# Antibody Fv substitutions against SdhE

The starting design is an antibody Fv set against the FAD assembly factor SdhE from Psychrobacter arcticus. Every structure and effect described here is computed rather than measured.

Target sequence: MTINNQPEPTNEQRRIIYQARRGLKELDFYFEPYIKELYLTAEAAEQESFAQMLTHEDPDLLDYFTNQSRPEDDAMWALVNKIKTWRHSKSLS

Starting design: VH: EVQLVQSGAEVKKPGESLKISCKGSGYNVDDLDIGWVRQMPGKGLEWMGLIIFQWLVSEYSPSFQGQVTISADKSITTAYLQWSSLKASDTAMYYCARVVSGISDIYDSWGQGTLVTVSS VL: DIVMTQTPLSSPVTLGQPASISCRSSQSVLFFGKISLLSWLQQRPGQPPRLLIYEASNRFSGVPDRFSGSGAGTDFTLKISRVEAEDVGVYYCMQDLLKPPTFGGGTKVEIK

A model of the two together, with the target as the first chain:
Amino acid sequence: MTINNQPEPTNEQRRIIYQARRGLKELDFYFEPYIKELYLTAEAAEQESFAQMLTHEDPDLLDYFTNQSRPEDDAMWALVNKIKTWRHSKSLS
Amino acid sequence: EVQLVQSGAEVKKPGESLKISCKGSGYNVDDLDIGWVRQMPGKGLEWMGLIIFQWLVSEYSPSFQGQVTISADKSITTAYLQWSSLKASDTAMYYCARVVSGISDIYDSWGQGTLVTVSS
Amino acid sequence: DIVMTQTPLSSPVTLGQPASISCRSSQSVLFFGKISLLSWLQQRPGQPPRLLIYEASNRFSGVPDRFSGSGAGTDFTLKISRVEAEDVGVYYCMQDLLKPPTFGGGTKVEIK
């Protein structure tokens, strides 16, 4: 867990953070470092792509993070890989 | 030294409101997740929900959604559990615990408990 | 919800003798098929719970080495190699793979 200079979330951003907490530990494992450290300072387009990713079902999301499939949208796939890379960088530090 | 100190025992009547507290010391407030656990008399433990201080986001067990409110005040490192209208079935010991998220959620520090007695 | 079932309900034991407590989950608690998200808690009489074991077999800081956990997936065991008077209390298993986290019903360890 990292302390950093994150802005306070808006109510809308709190709603997205709440939705990112899926209640399945394997998904929360990937989403948690991103929402704690990157989401609030990401560009608006990335934040919107993240919100769209969260509309996907948990089995599909898990398949993305385990390289069993990818979403059709290229920007969303890039975001999946950013989240995955960030999660794994925390394991190495 | 890290500690969670809970508010004192309460004796209440059905229909009354109640807010109990769990104050942390020795914690970084932005790394503080506080869970609430109920223990009914003579019974085991039940997870009620948690509050993530960083965002003030609360989560609930389905069994407790809409039955209680979990909140916090970052400025005094304090989590709260509250009822708008107590029932006799709310009689229980209530514990708070610090949750450290990772692969496993580690409940590594516990408050002393708050006994709530609700009777006519 | 994942149902956690503990046996026995009560375990009377002679001082210095071992105790063994079982916990079974209604479905696997494996994280990515590898790490069991299973914790053991101890609650001494009149005290709050405290963490003993996490991830099925890892002792938490300050927990004596007479406590050990084993098992994977759905079947888990907590062992106390030599029971001491301070070990009297109720022991709970807990899973945190799937929200809500759930506890076993508890096993009371007492000295006979």
């Amino acid at each position: 867990m990292t302390i950093n200079n994150q802005p306070e979330p808006t109510n809308e951003q709190r709603r997205i953070i709440y939705q990112a907490r899926r209640g399945l530990k394997e998904l929360d494992f990937y989403f948690e470092p991103y929402i704690k450290e990157l989401y609030l300072t990401a560009e608006a387009a990335e934040q919107e792509s993240f919100a769209q990713m969260l509309t996907h079902e948990d089995p599909d999301l898990l398949d993305y993070f385990t390289n069993q499939s990818r979403p059709e949208d290229d920007a969303m796939w890039a975001l999946v890989n950013k989240i995955k890379t960030w999660r794994h960088s925390k394991s190495l530090s | 030294e890290v500690q969670l100190v809970q508010s004192g025992a309460e004796v209440k009547k059905p229909g009354e409101s109640l807010k109990i507290s769990c104050k942390g010391s020795g914690y970084n407030v932005d790394d503080l997740d506080i869970g609430w656990v109920r223990q009914m008399p003579g019974k085991g433990l039940e997870w009620m929900g948690l509050i993530i201080f960083q965002w003030l986001v609360s989560e609930y067990s389905p069994s407790f959604q809409g039955q209680v409110t979990i909140s916090a005040d970052k400025s005094i490192t304090t989590a709260y559990l509250q009822w708008s209208s107590l029932k006799a079935s709310d009689t229980a010991m209530y514990y708070c615990a610090r949750v450290v998220s990772g692969i496993s959620d580690i409940y590594d520090s516990w408050g002393q408990g708050t006994l709530v007695t609700v009777s006519s | 919800d994942i149902v956690m079932t503990q046996t026995p309900l009560s375990s009377p034991v002679t001082l210095g003798q071992p105790a063994s407590i079982s916990c079974r989950s209604s479905q696997s608690v494996l994280f990515f098929g590898k790490i069991s998200l299973l914790s053991w808690l101890q609650q001494r009489p009149g005290q709050p719970p405290r963490l003993l074991i996490y991830e099925a077999s890892n002792r938490f800081s300050g927990v004596p080495d007479r406590f050990s956990g084993s098992g994977a997936g759905t079947d888990f065991t907590l062992k106390i190699s030599r029971v001491e008077a301070e070990d009297v209390g109720v022991y709970y298993c807990m899973q945190d793979l799937l929200k809500p986290p759930t506890f076993g019903g508890g096993t009371k360890v007492e000295i006979k």

Numbering runs sequentially along each chain, not by an antibody scheme. Binder residues are labelled heavy or light.

The light chain sits over target Gly23 to Tyr30. Its CDR-L3 forms backbone hydrogen bonds with target Gly23 and Lys25, while light Phe31 and Phe32 lie against the adjoining helix. In CDR-H2, heavy Trp55 rests among target Pro9, Ile17, Ile35 and Lys36. In CDR-H3, heavy Asp105 pairs with target Lys25. This design is the first running best.

## Light L97H

Light Leu97, in CDR-L3, holds target Lys25 through a backbone-to-backbone hydrogen bond. In predicted binding against the running best, the advantage goes to L97H, which is carried forward.

Histidine keeps that bond, and it also hydrogen-bonds to target Glu26 and rests against it. A polar side chain probably suits this acidic neighbour better than leucine does.

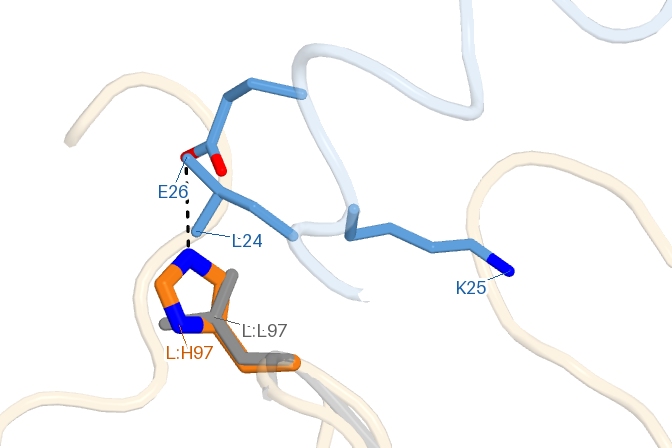
Light L97H, with the old side chain in gray, the new one in orange, and target Leu24, Lys25 and Glu26 in blue. Dashes in these pictures mark polar contacts in a single prediction; the text counts only contacts that most of the models share.

## Heavy D33R/Q54E/E59W/I106K

Heavy Asp33, in CDR-H1, lies near the like-charged target Glu32. In CDR-H2, heavy Gln54 bonds to the backbone of target Lys36, and heavy Glu59 pairs with target Arg21. Heavy Ile106 makes no lasting contact. Carrying these substitutions, the modelled complex appears more stable than the running best, and all four are kept.

Heavy Arg33 forms a salt bridge with target Glu32, although it sits near target Arg21, and heavy Glu54 forms one with target Lys36. Heavy Trp59 covers target Tyr18 and Arg21 and bonds to the tyrosine's backbone. Heavy Lys106 stays unengaged. Better charge matching and broader packing may both help, but no single substitution can take the credit.

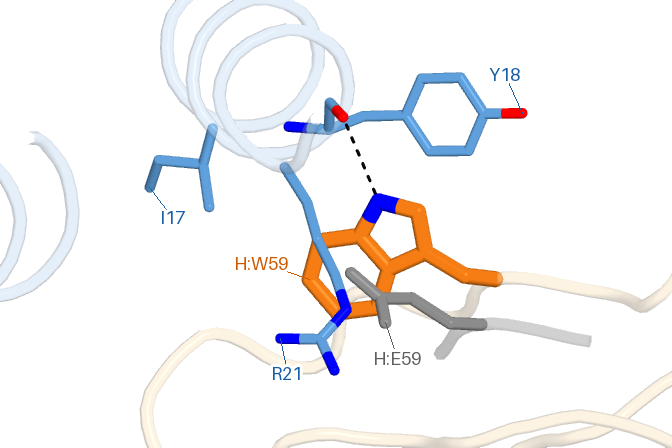
Heavy E59W with target Ile17, Tyr18 and Arg21.

## Light F31M

Light Phe31, in CDR-L1, lies across target Lys25, Glu26 and Phe29. Variant F31M shows essentially no change in predicted affinity, so phenylalanine stays.

Methionine touches the same residues, suggesting that a flexible hydrophobic chain can stand in for the ring.

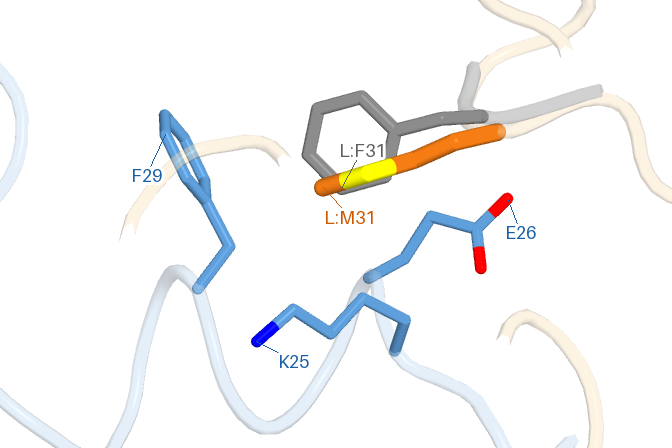
Light F31M with target Lys25, Glu26 and Phe29.

## Light K99T

Light Lys99, in CDR-L3, bonds to the backbone of target Arg22 and Gly23, pairs with target Asp28, and presses against the positive target Arg21. With K99T, predicted binding is slightly improved, and this becomes the running best.

Threonine retains only the packing and backbone bond at target Gly23. Relief of charge repulsion may just outweigh the lost contacts.

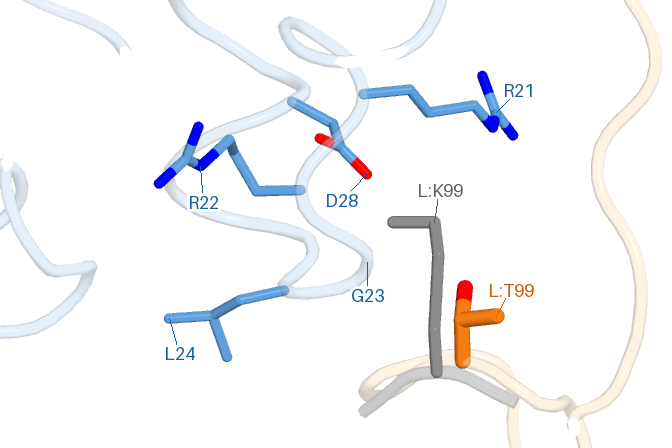
Light K99T with target Arg21, Arg22, Gly23 and Asp28.

## Heavy R33M/E54W/S58M/I103D

Heavy Arg33 and Glu54 pair with target Glu32 and Lys36, while heavy Ser58 and Ile103 graze target Tyr18 and Lys25, respectively. Built from the running best, this variant is predicted to be much the weaker binder and is dropped.

Both salt bridges vanish. Heavy Trp54 lies against the target's N-terminus, the other new side chains make little or no contact, and heavy Trp55 loses target Ile35 and Lys36. A loosened hold on that helix is a plausible cause, though the individual effects cannot be separated.

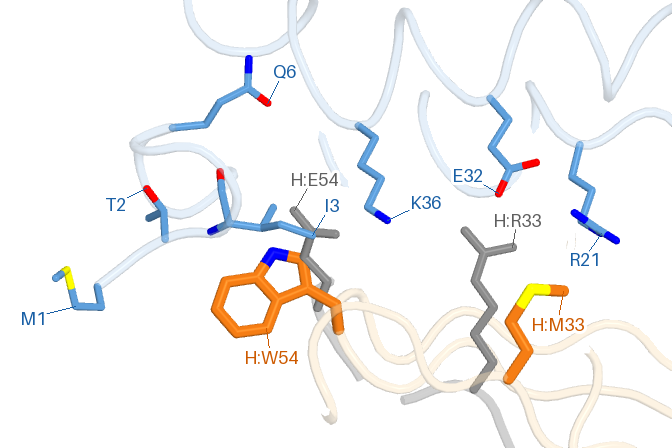
Heavy R33M/E54W with target Met1, Thr2, Ile3, Arg21, Glu32 and Lys36.

## Heavy L50E

Heavy Leu50, in CDR-H2, only brushes target Arg21. L50E against the running best is a tie in predicted binding, and leucine remains.

Glutamate gains a salt bridge to target Arg21, but heavy Asp105 loses its own, and heavy Arg33 parts from target Glu32. With other polar contacts forming nearby, the interface seems to exchange partners without net benefit.

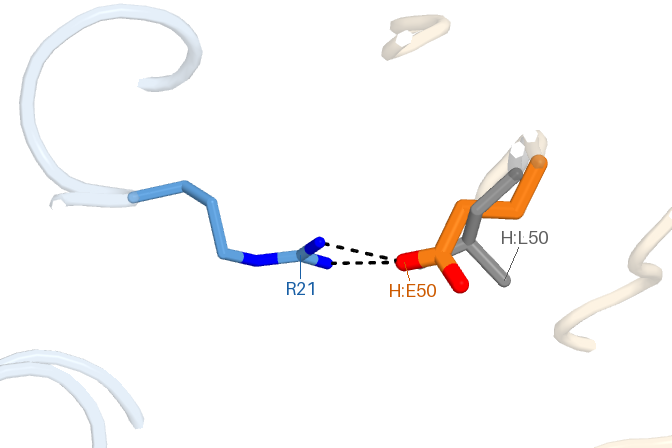
Heavy L50E with target Arg21.

## Light F32H

Light Phe32, in CDR-L1, nestles against target Glu26, Phe29 and Tyr30, and its backbone bonds to that glutamate. Carrying F32H, the modelled complex appears far less stable than the running best, so the substitution is discarded.

Histidine keeps only the contact with target Phe29. The smaller, more polar ring probably cannot fill this largely aromatic patch or hold the backbone in place.

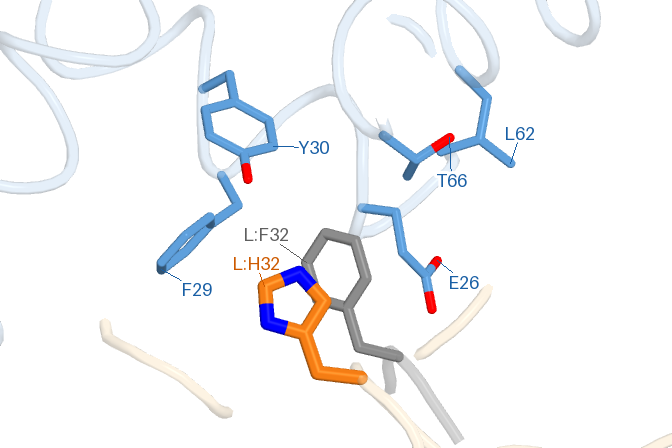
Light F32H with target Glu26, Phe29, Tyr30, Leu62 and Thr66.

## Light F31W

Tryptophan replaces light Phe31 over target Lys25, Glu26 and Phe29. Variant F31W shows a loss in predicted affinity and is not kept.

The new ring touches the same residues, so the contacts do not explain the loss. Since methionine is tolerated, excess bulk is one possibility.

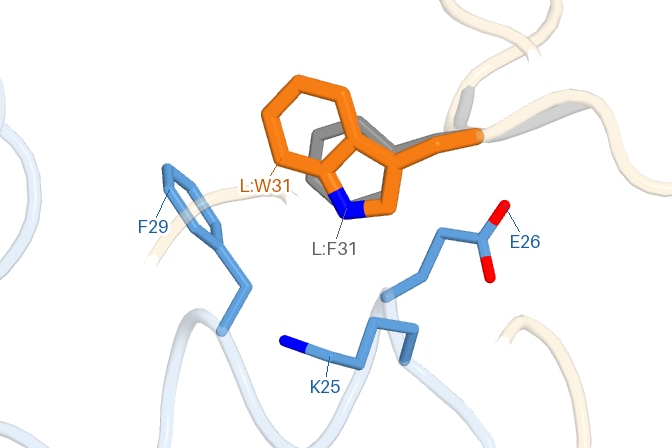
Light F31W with target Lys25, Glu26 and Phe29.

## Heavy W59E/D105Y and light F31L/L37W

Heavy Trp59 covers target Ile17, Tyr18 and Arg21, and heavy Asp105 bridges target Arg21 and Lys25. Light Phe31 and Leu37 also flank that lysine. With these substitutions, predicted binding is greatly worsened, and the running best stands.

Heavy Glu59 pairs with target Arg21 but gives up the broad packing. Heavy Tyr105 contacts target Lys25 and Glu32 without salt bridges. Light Leu31 no longer reaches target Phe29, light Trp37 stays on target Lys25, and light Phe32 loses its bond to target Glu26. Several of these losses may add up.

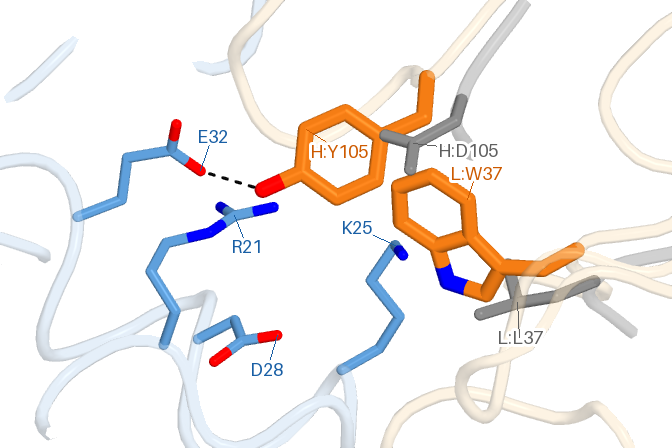
Heavy D105Y and light L37W with target Arg21, Lys25, Asp28 and Glu32.

## Light L37D

Light Leu37, in CDR-L1, leans on target Lys25. The L37D variant is predicted to be a weaker binder than the running best and is set aside.

Aspartate hardly reaches the lysine, which pairs with light Asp96 instead. Leucine probably supports the hydrocarbon stem of the lysine, a job that a short acid does poorly despite its opposite charge.

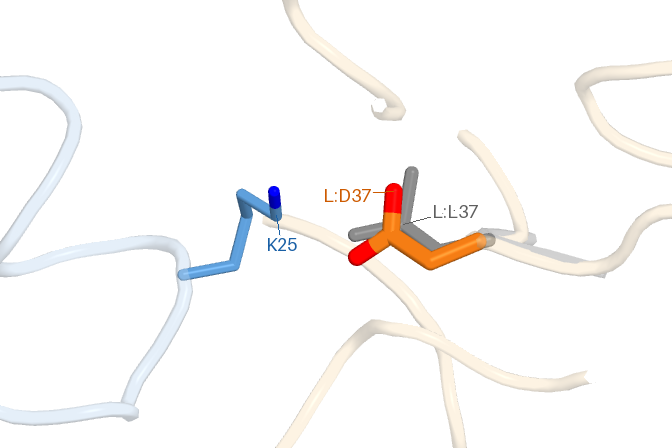
Light L37D with target Lys25.

## Light H97T

Light His97 bonds to target Glu26 and to the backbone of target Lys25. In predicted binding, H97T ties with the running best, so histidine is retained.

Threonine keeps only the backbone bond. The contact with target Glu26 therefore looks dispensable, and histidine's earlier advantage over leucine may owe more to polarity than to a particular hydrogen bond.

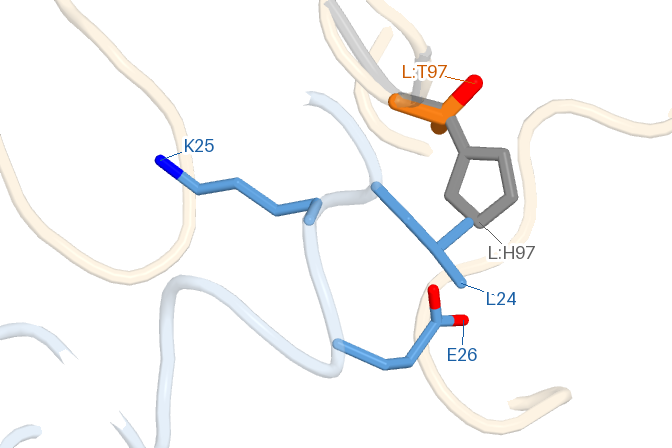
Light H97T with target Leu24, Lys25 and Glu26.

## Heavy I52W/E54N and light F31Q/H97L

Heavy Ile52 skims target Arg21, and heavy Glu54 pairs with target Lys36. Light Phe31 and His97 both meet target Lys25 and Glu26. Carrying all four substitutions, the modelled complex appears far less stable than the running best, and none is kept.

Heavy Trp52 lies against target Glu32, Ile35 and Lys36, while heavy Trp55 loses its packing on the latter two. Heavy Asn54 lacks the salt bridge, light Gln31 touches only target Glu26, and light Leu97 cannot hydrogen-bond to that side chain. Competition between the tryptophans may contribute, alongside the thinner light-chain contacts.

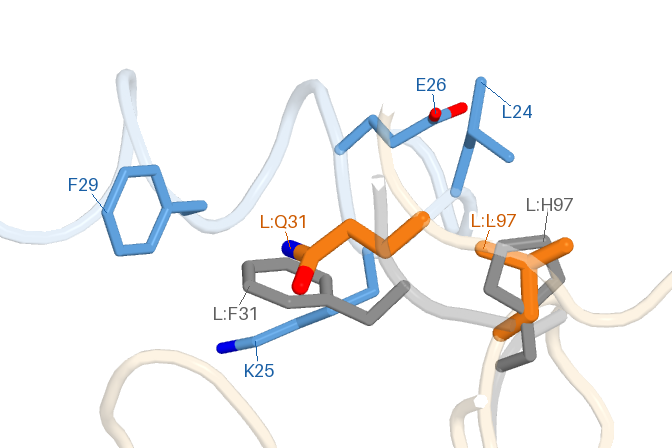
Light F31Q/H97L with target Leu24, Lys25, Glu26 and Phe29.

## Heavy I103T

Heavy Ile103, in CDR-H3, makes only glancing contact with target Lys25. Variant I103T shows about the same predicted affinity, and isoleucine stays.

Threonine is just as loosely engaged, which suggests that neither side chain contributes much.

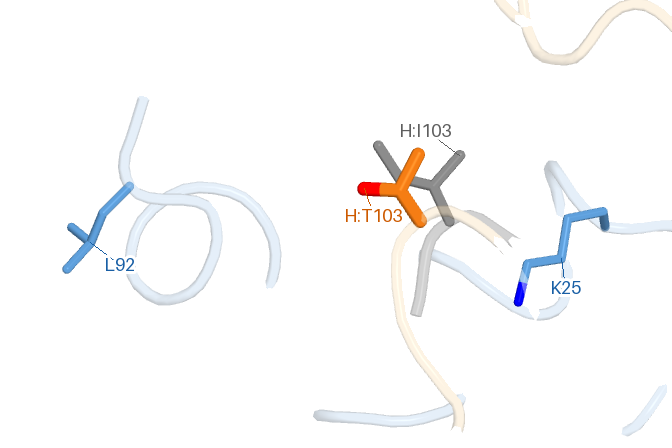
Heavy I103T with target Lys25 and Leu92.

## Heavy W55Y/W59E and light H97L/T99K

Heavy Trp55 sits among target Pro9, Ile17, Ile35 and Lys36, and heavy Trp59 spans target Ile17, Tyr18 and Arg21. Light His97 and Thr99 touch target Glu26 and Gly23, respectively. With this set, predicted binding is worsened, and the running best is unchanged.

Heavy Tyr55 keeps target Ile17 and Ile35 but misses target Pro9 and Lys36. The other substitutions restore starting residues: heavy Glu59 and light Lys99 form salt bridges with target Arg21 and Asp28, and light Leu97 loses target Glu26. Reduced aromatic coverage may matter, but its effect cannot be separated from the light-chain reversions.

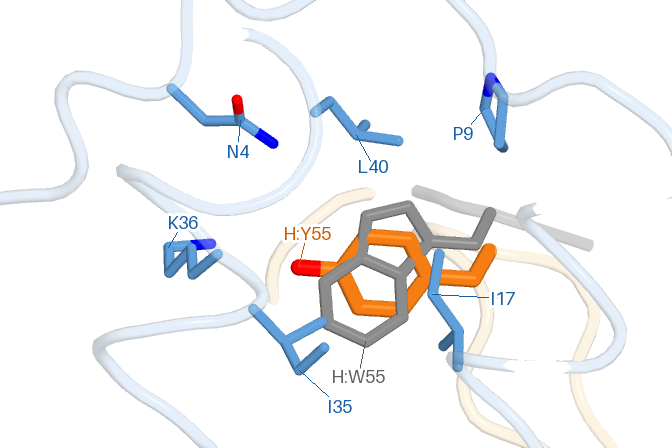
Heavy W55Y with target Pro9, Ile17, Ile35 and Lys36.

## Overall best: heavy D33R/Q54E/E59W/I106K and light L97H/K99T

This design is predicted to bind far better than the start, and its interface is modelled with confidence.

Final design: VH: EVQLVQSGAEVKKPGESLKISCKGSGYNVDDLRIGWVRQMPGKGLEWMGLIIFEWLVSWYSPSFQGQVTISADKSITTAYLQWSSLKASDTAMYYCARVVSGISDKYDSWGQGTLVTVSS VL: DIVMTQTPLSSPVTLGQPASISCRSSQSVLFFGKISLLSWLQQRPGQPPRLLIYEASNRFSGVPDRFSGSGAGTDFTLKISRVEAEDVGVYYCMQDHLTPPTFGGGTKVEIK

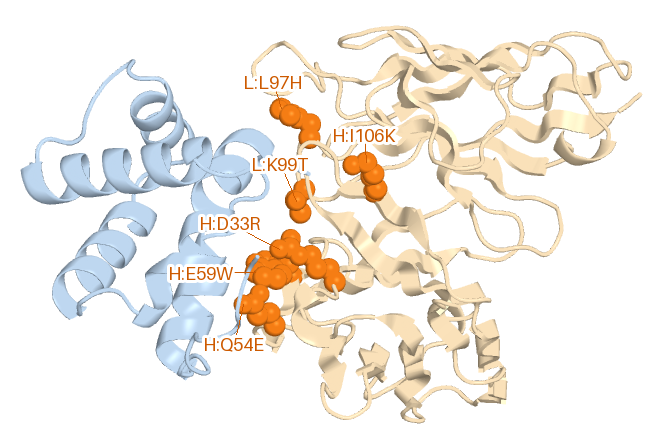
The whole final complex, with the target in pale blue, the binder in pale orange, and side chains that differ from the start as orange spheres.

## What the predictions favor for SdhE

Around target Lys25 to Tyr30, the predictions favor well-fitted hydrophobic side chains: phenylalanine at light 32, phenylalanine or methionine at light 31, and leucine at light 37. CDR-L3 binds largely through its backbone and does best with histidine or threonine at light 97 and, by a small margin, threonine at light 99.

On the heavy chain, they favor tryptophans at 55 and 59, along with Arg33, Glu54 and Asp105 facing opposite charges on the target. These preferences are less certain because they come from grouped substitutions.

The substitutions to avoid are histidine at light 32, tryptophan at light 31, aspartate at light 37, and combinations that strip packing from the heavy-chain tryptophans. An added salt bridge is not in itself expected to improve binding, especially when it displaces another or comes at the cost of hydrophobic contact.